# Editing a nanobody against ArdR

The surface this nanobody covers on ArdR, a protein from Gammaproteobacteria, takes in a helix, an exposed strand and the loop that follows it. It mixes aromatic side chains with charged ones. All structures and outcomes here are model predictions, and none comes from an experiment.

Target sequence, possibly one domain of the protein: MKTRQLFKAARKFRKDYCLQGGVVLIYNGQIYGWKDKVRSPCSEKPGAVAIDERGNRWIAAGGDPYNGAEKWEPISRGAEQHDQ

Starting nanobody: QVQLVESGGGSAQPGGSLRLSCAVSGSIFIILQMGWFRQAPGKQRELVARILPKNGTINYADSVKGRFTISRDNGWNTVYLQSNSLKPEDSAVYYCNVLLINPSEREARLYWGQGTQVTVSS

Backbone model:
Amino acid sequence: MKTRQLFKAARKFRKDYCLQGGVVLIYNGQIYGWKDKVRSPCSEKPGAVAIDERGNRWIAAGGDPYNGAEKWEPISRGAEQHDQ
Amino acid sequence: QVQLVESGGGSAQPGGSLRLSCAVSGSIFIILQMGWFRQAPGKQRELVARILPKNGTINYADSVKGRFTISRDNGWNTVYLQSNSLKPEDSAVYYCNVLLINPSEREARLYWGQGTQVTVSS
Repeated sequence: MKTRQLFKAARKFRKDYCLQGGVVLIYNGQIYGWKDKVRSPCSEKPGAVAIDERGNRWIAAGGDPYNGAEKWEPISRGAEQHDQ
Repeated sequence: QVQLVESGGGSAQPGGSLRLSCAVSGSIFIILQMGWFRQAPGKQRELVARILPKNGTINYADSVKGRFTISRDNGWNTVYLQSNSLKPEDSAVYYCNVLLINPSEREARLYWGQGTQVTVSS
């Protein structure tokens, strides 16, 4: 799934539910929630993405799906992800 | 703990009616959306009806407008789908769905029921 499709889905979700601020939470290409800010990584599975209103993104990293992620890591701005 | 328990599914003849119910427990939560989705074999899950209490929006799928009515009780403990004038193409597993916000956590989450089968045949 392309990053632009995720941004469009997040904007539609915010418009449809009148949610402002915070971050939209996405896992496996599907929106599953919203938080007031990027926090509490252990509440999310590794690989979850948070997207704010300005298009900034974070990925939940470390840990495991059972215990949740260890941290939120910023995703590079203005660039699509490539293999590393 | 948020739990969704669906009921009211079953078999109906064409032109018949069923009333689906979804009991939502978790009395400290604020509801951003309550709704019903359905999935027929080989098809993607689709929206049937929803209520967004914050702004009063109600949406129906075009295929059910005028036949289905979504509603809820005064306490927002139960969401209903009154399904009238049923057709064979309404046969599907029906899922209730809520988007809840937990004020103490400052976050919102989507919750789904287990599904209830609706079968319309002659």

Numbering runs sequentially along each chain and follows no antibody scheme. At the start, the binder's CDR3 loop lies along the target strand, with backbone hydrogen bonds from R106, A108 and L110 to target D36, W34 and Y32, respectively. Binder Q33 and L99 rest against Y17 on the target helix.

Each round edits the best design so far, called the template. Edited residues always belong to the binder.

## Round 1: R50L+L99F

What happens with leucine at 50 in CDR2 and phenylalanine at 99 in CDR3? The pair is predicted to be harmful, so the template stays. L99 packs against target Y17, and F99 adds target F13, L19 and G33. Position 50 only grazes the helix with either residue. The contacts do not explain the loss, and touching more residues need not mean fitting better.

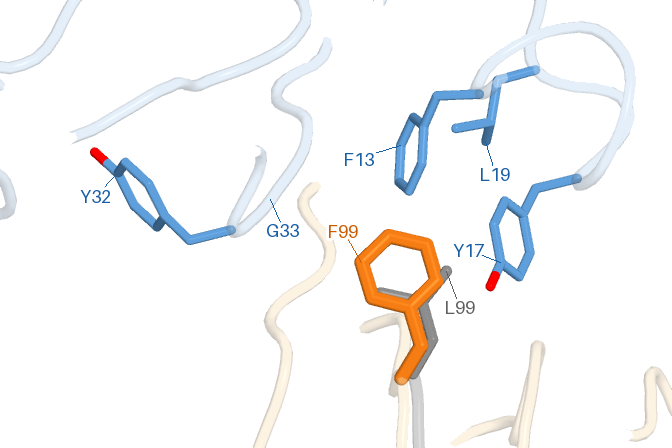
L99F beside target F13, Y17, L19 and G33, with the old side chain gray, the new one orange and target residues blue. In every panel, a dashed line is a polar contact in that particular model; only those that persist from model to model count as bonds in the text.

## Round 2: L99F+R109K

How does the same phenylalanine fare alongside lysine at 109? The design is inferior by the score. F99 again spreads across target F13, Y17 and L19. R109 packs on target Y32 and forms a salt bridge with E44, whereas the shorter lysine only brushes them. L99F is common to both losses, which casts suspicion on it without isolating it.

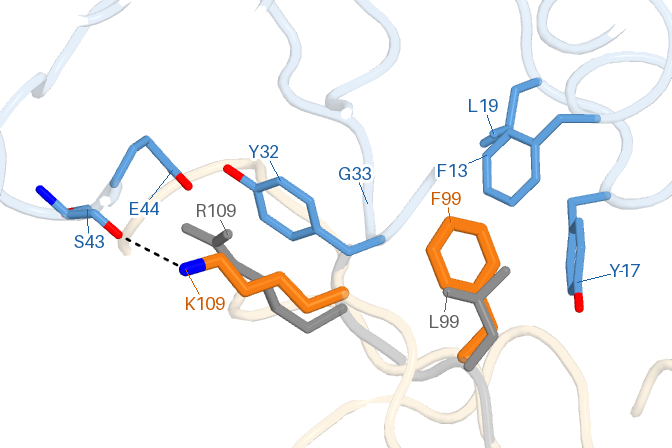
R109K and L99F with target F13, Y17, L19, Y32 and E44.

## Round 3: R50V+R106A

What comes of shrinking two arginines, in CDR2 and CDR3? The result is a large predicted loss. A106 keeps the backbone hydrogen bonds but gives up the salt bridge to target D36 and the packing on R39. A new bridge from binder E105 to target R39 does not make up the difference. Position 50 has little contact either way, so 106 is the likelier cause.

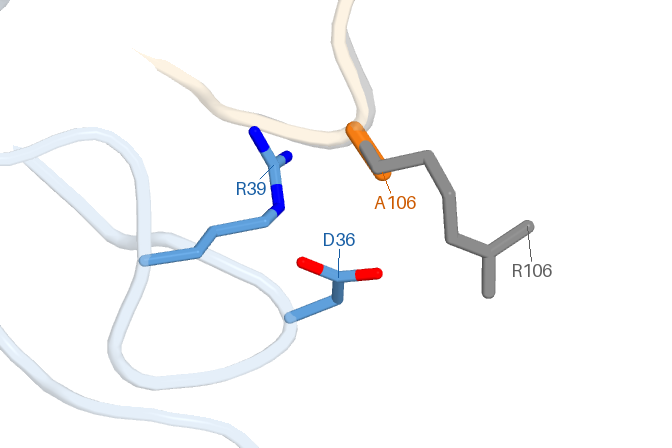
R106A with target D36 and R39.

## Round 4: R50K+R109A

How do lysine at 50 and alanine at 109 compare with the arginines? They are predicted to be harmless but bring no gain, and the template stays. K50 remains at the fringe, near target D16. A109 gives up the packing on target Y32 and the bridge to E44, but also escapes the like charge of K35. Meanwhile, binder E107 leaves target E44 and pairs with R39. These changes may cancel out.

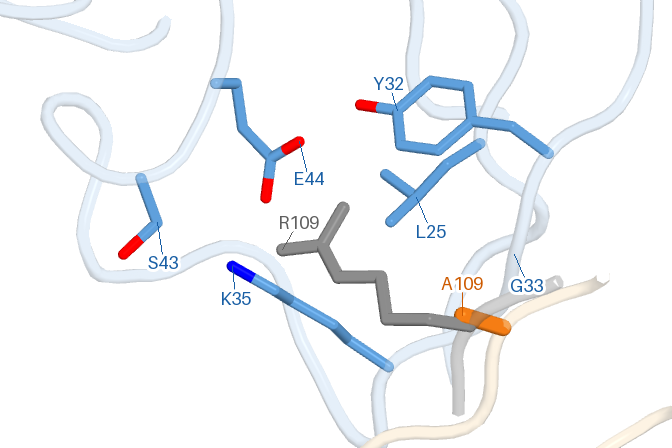
R109A with target Y32, G33, K35 and E44.

## Round 5: Q33R+L52K

What do positive charges in CDR1 and CDR2 bring? The modelled interface is about as good as before, and neither edit is kept. R33 packs on target Y17, as the glutamine does, and adds a hydrogen bond to the backbone of D16. K52 just reaches target D16, where leucine has no steady contact. Neither charge finds a salt bridge.

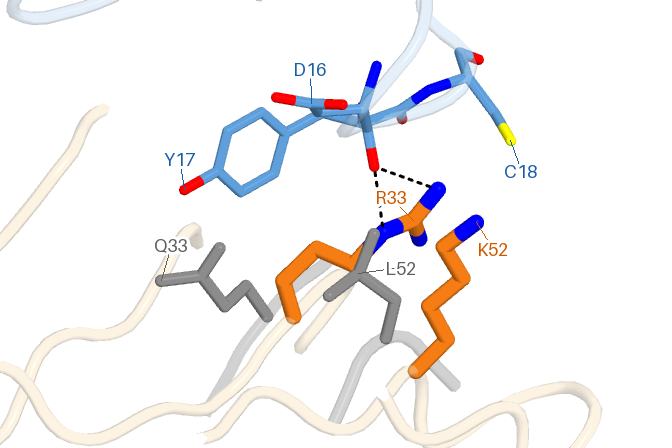
Q33R and L52K with target D16, Y17 and C18.

## Round 6: E105R+R109Y

What about arginine at 105 and tyrosine at 109, both in CDR3? The pair is expected to enhance affinity, and both edits enter the template. Y109 packs against target L25, Y32 and E44 and hydrogen-bonds to E44. Tyrosine plausibly suits this mixed patch, offering a ring and a hydroxyl without placing a positive charge beside target K35.

R105 only grazes target W34, where E105 has no steady contact, and binder E107 moves away from target E44 to bridge with R39. The tyrosine looks the larger contributor, though it is not tested alone.

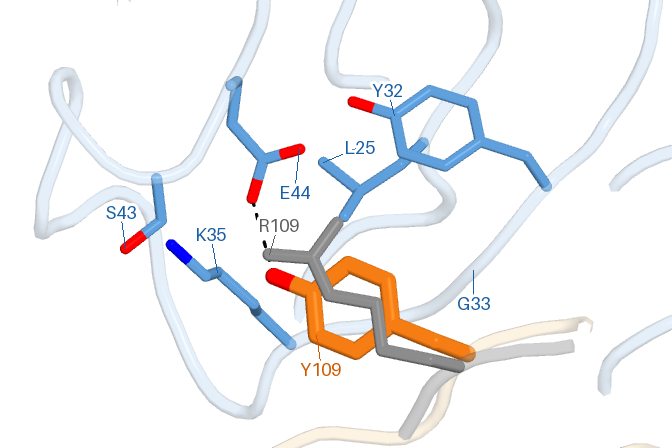
R109Y with target L25, Y32, K35 and E44.

## Round 7: R106I+A108G

What follows from isoleucine at 106 and glycine at 108? The modelled interface deteriorates sharply. I106 still packs on target D36 and R39, but loses the salt bridge to the first and the backbone hydrogen bond to the second. G108 keeps its backbone bond to target W34, although glycine's flexibility may make the paired strand harder to hold in shape.

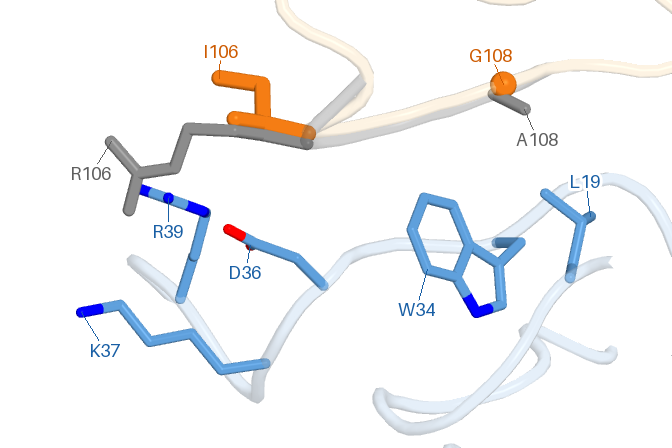
R106I and A108G with target W34, D36 and R39.

## Round 8: A108G+Y109F

How does that glycine do next to phenylalanine at 109? This combination is expected to reduce affinity greatly. Lacking the hydroxyl, F109 loses the hydrogen bond to target E44 and packs only on Y32. G108 still pairs with target W34, and binder N97 and L110 gain contacts with the target helix. Either the missing hydroxyl or a looser backbone could be responsible.

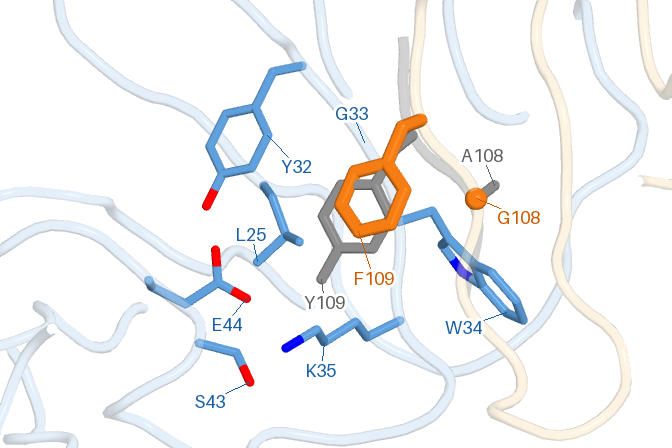
Y109F and A108G with target L25, Y32, W34 and E44.

## Round 9: L99K+R105I

What if lysine goes to 99 and isoleucine to 105? A large predicted loss follows. In this template L99 packs on target F13 and Y17. K99 keeps only Y17, and binder Q33 and L52 lose their hold on that ring. I105 packs more fully on target W34 than arginine does, so the likelier problem is a charge placed among aromatic side chains.

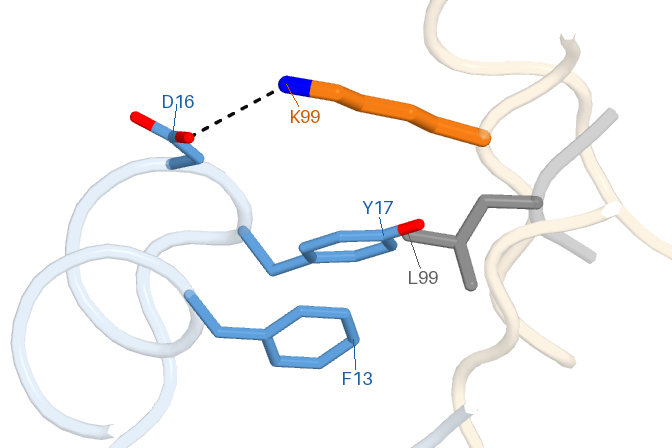
L99K with target F13, D16 and Y17.

## Round 10: A108L+Y109I

How do two branched hydrophobic residues fare along the strand? They are predicted to be very harmful. L108 adds packing on target L19 and W34, but I109 barely reaches Y32 and loses L25 and E44. Binder Q33, L52 and L99 also shed contacts with the target helix, though N97 and L110 gain some. The bulkier leucine may be altering how the loop sits.

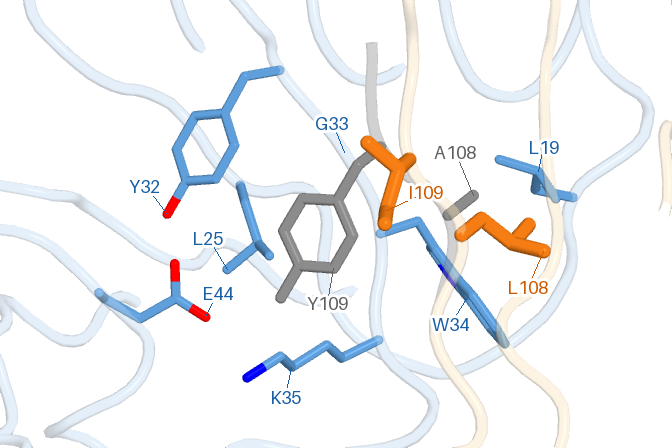
Y109I and A108L with target L19, L25, Y32, W34 and E44.

## Round 11: R50Y+R106K

What is the effect of tyrosine at 50 and lysine at 106? The design is inferior by the score. In the current template, R50 bridges to target D16 and hydrogen-bonds to Y17, and Y50 does neither. K106 retains the charge and backbone bonds, yet misses the salt bridge to target D36. Both edits remove an ion pair, so either could account for the loss.

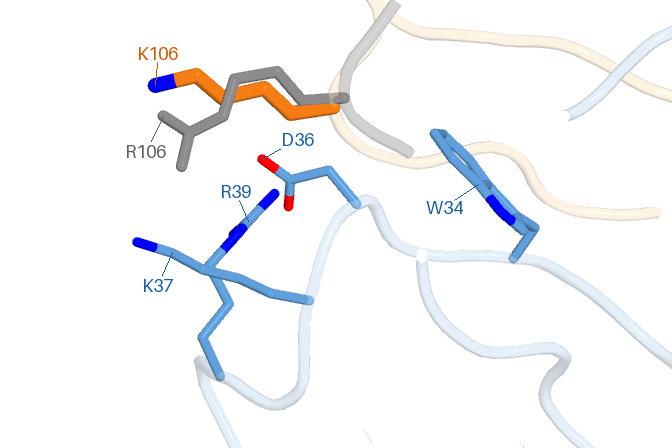
R106K with target D36, K37 and R39.

## Round 12: R106A+A108L

Where does alanine at 106 with leucine at 108 lead? The modelled interface deteriorates badly. A106 loses the bridge to target D36 and its contacts with R39, while L108 again packs on target L19 and W34. The whole binder shifts, and its Y109 comes away from target L25 and E44. Extra packing at one position seems a poor exchange for disturbing its neighbours.

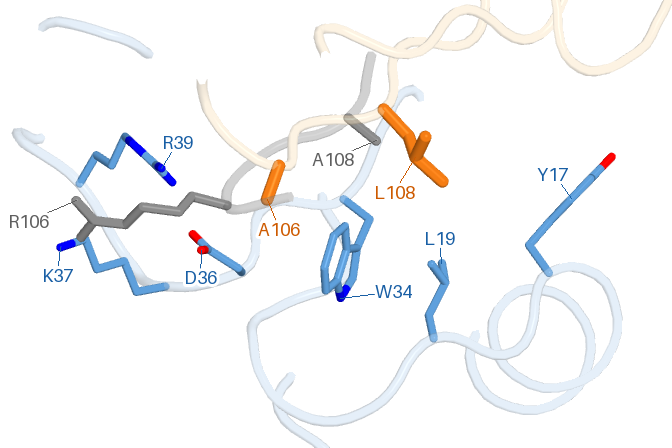
R106A and A108L with target L19, W34, D36 and R39.

## Round 13: L32M+Y109W

What do methionine in CDR1 and tryptophan at 109 offer? Together they are expected to reduce affinity. Binder L32 packs on target L19, but M32 finds no steady partner. W109 covers target L25, Y32 and K35 while losing E44, and binder E107 loses its bridge to target R39. The larger ring may crowd the site, though the CDR1 edit could matter as much.

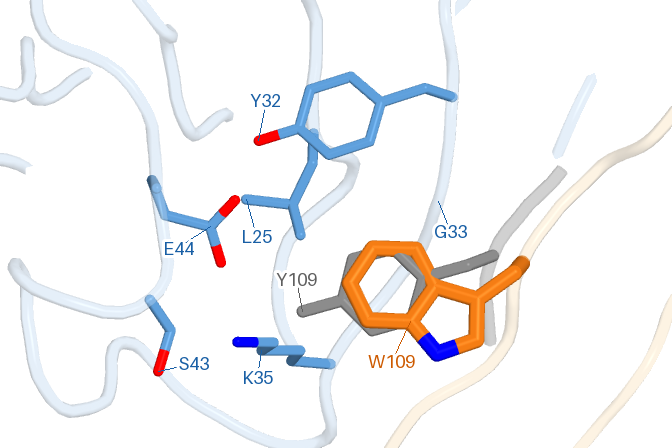
Y109W with target L25, Y32, K35 and E44.

## Round 14: A108L+Y109Q

How does leucine at 108 fare beside glutamine at 109? The design is far inferior by the score. L108 makes its familiar contacts with target L19 and W34. Glutamine can form hydrogen bonds, but here it misses target E44 and only skims Y32 and G33. A108L has now appeared in three large losses, each time with a different partner edit.

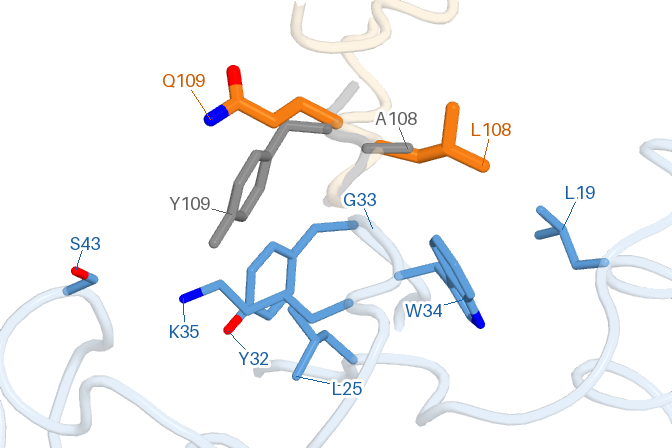
A108L and Y109Q with target L19, Y32, G33 and W34.

## Round 15: R105G+A108G

What do two glycines do to CDR3? The outcome is a predicted loss. Both positions keep their contacts with target W34, faint at 105 and through the backbone at 108. Around the target helix, binder Q33, L52 and L99 lose contacts while F37 and N97 gain them. With so little local change, added loop flexibility is a plausible cause.

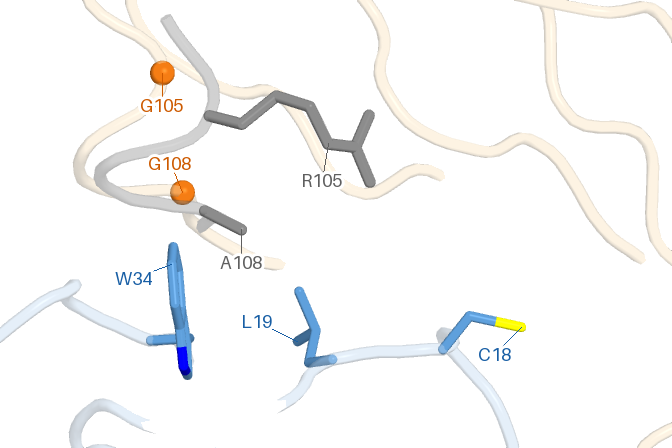
A108G and R105G with target C18, L19 and W34.

## Round 16: K54R+L110F

What happens with arginine at 54 in CDR2 and phenylalanine at 110? The modelled interface improves, and both edits join the template. L110 packs only on target Y32. F110 keeps that contact and its backbone bond, and extends to target F13, Y17 and I31, filling a hydrophobic patch between helix and strand. R54 packs on target C18, where lysine has no steady contact. Either edit, or both, may supply the gain.

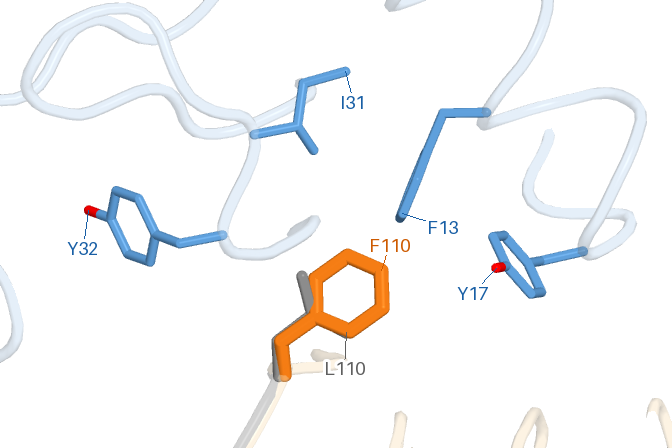
L110F with target F13, Y17, I31 and Y32.

## Round 17: R105F+Y109F

How does the template take phenylalanines at 105 and 109? They are predicted to be harmless, with no gain to carry forward. F105 touches target W34 only lightly, much like arginine. F109 packs on target Y32 and G33 but loses L25 and E44. The hydroxyl therefore seems dispensable here, which points toward A108G in round 8, although the template and partner edit differ.

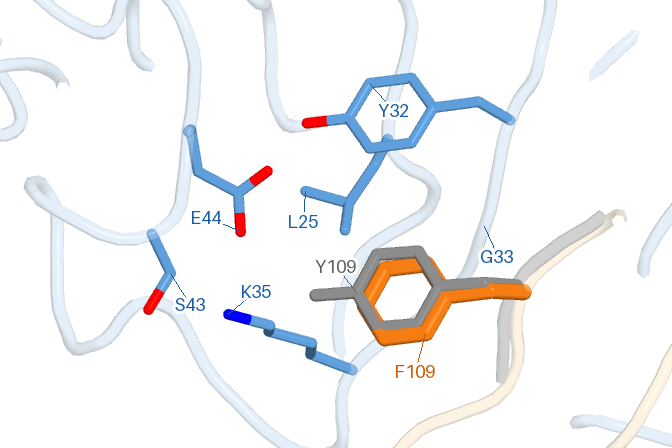
Y109F with target L25, Y32, G33 and E44.

## Round 18: E107F+F110M

What about phenylalanine at 107 with methionine at 110? The design is level by the score, so the template stays. F107 trades the salt bridge with target R39 for packing on K35. M110 keeps its hold on target Y32 but loses F13, Y17 and I31. The new packing may offset these losses, or the ring at 110 may matter less than its contacts suggest.

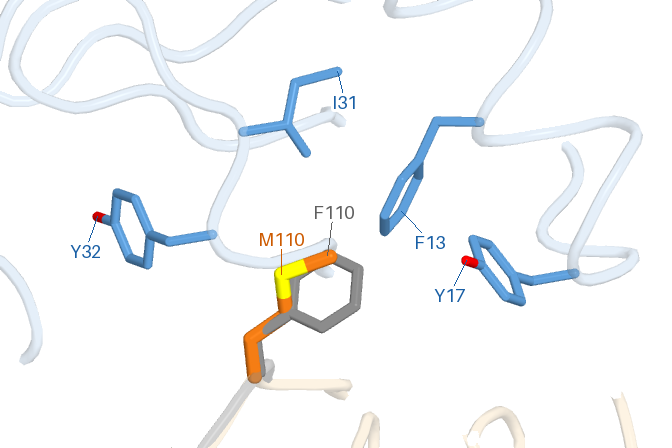
F110M with target F13, Y17, I31 and Y32.

## Round 19: L52P+E107D

What results from proline at 52 and aspartate at 107? The pair is predicted to be harmful. D107 preserves the bridge to target R39 and adds packing on K35. P52, however, loses leucine's contact with target Y17. Although binder P53 takes up that ring, R50 lets go of target D16 and R54 leaves C18. Proline probably reshapes CDR2.

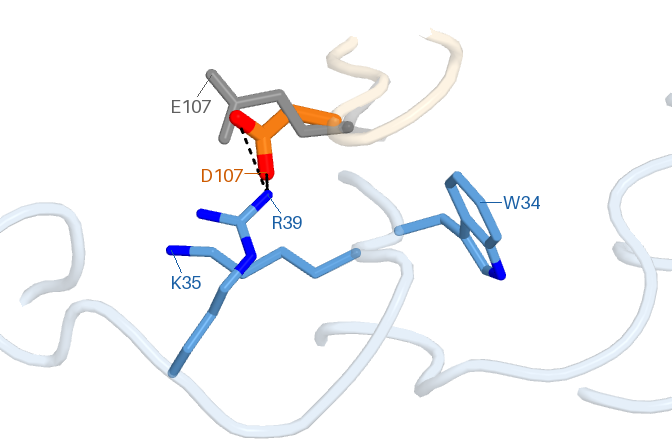
E107D with target W34, K35 and R39.

## The resulting design

The best design overall comes from round 16 and carries K54R+E105R+R109Y+L110F. It is far superior to the start by the score, and its interface is predicted with confidence.

Final nanobody: QVQLVESGGGSAQPGGSLRLSCAVSGSIFIILQMGWFRQAPGKQRELVARILPRNGTINYADSVKGRFTISRDNGWNTVYLQSNSLKPEDSAVYYCNVLLINPSRREAYFYWGQGTQVTVSS

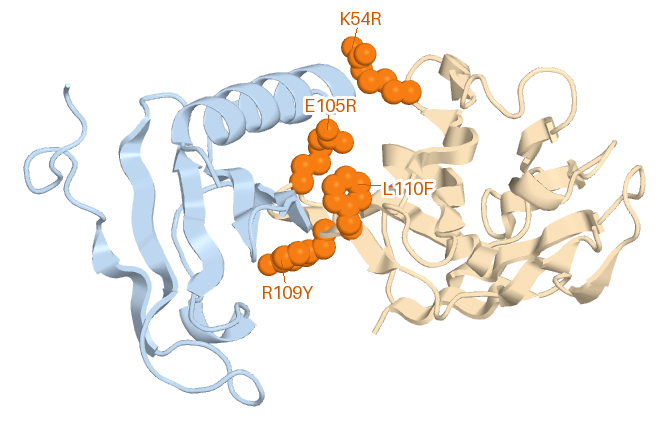
The final complex, with the target pale blue, the binder pale orange and the side chains that differ from the start as orange spheres.

## What this target wants

The predictions favor a CDR3 whose backbone pairs with target Y32, W34 and D36. Because the edits come in pairs, the preferences at single positions remain inferences.

Along this strand, they favor arginine at binder position 106, beside target D36 and R39. Every design replacing it does worse, although its salt bridge is absent from the final model. Position 108 appears to need alanine's small side chain. At 109, the favored residue is tyrosine against target L25, Y32 and E44, with phenylalanine tolerated. At 110 it is phenylalanine, reaching toward the helix, though methionine is tolerated alongside E107F. Positions 105 and 107 seem more permissive.

On the helix, target Y17 is the hub for binder L32, Q33, R50, L52, L99 and F110. The models favor leucine at 99 against target F13 and Y17, and retain R50 beside target D16 and R54 on target C18.

The predictions argue against glycine or leucine at 108, phenylalanine or lysine at 99, and proline at 52. Isoleucine, glutamine and tryptophan at 109 also appear only in losing designs. Added packing tends not to pay when it disturbs the contacts around it.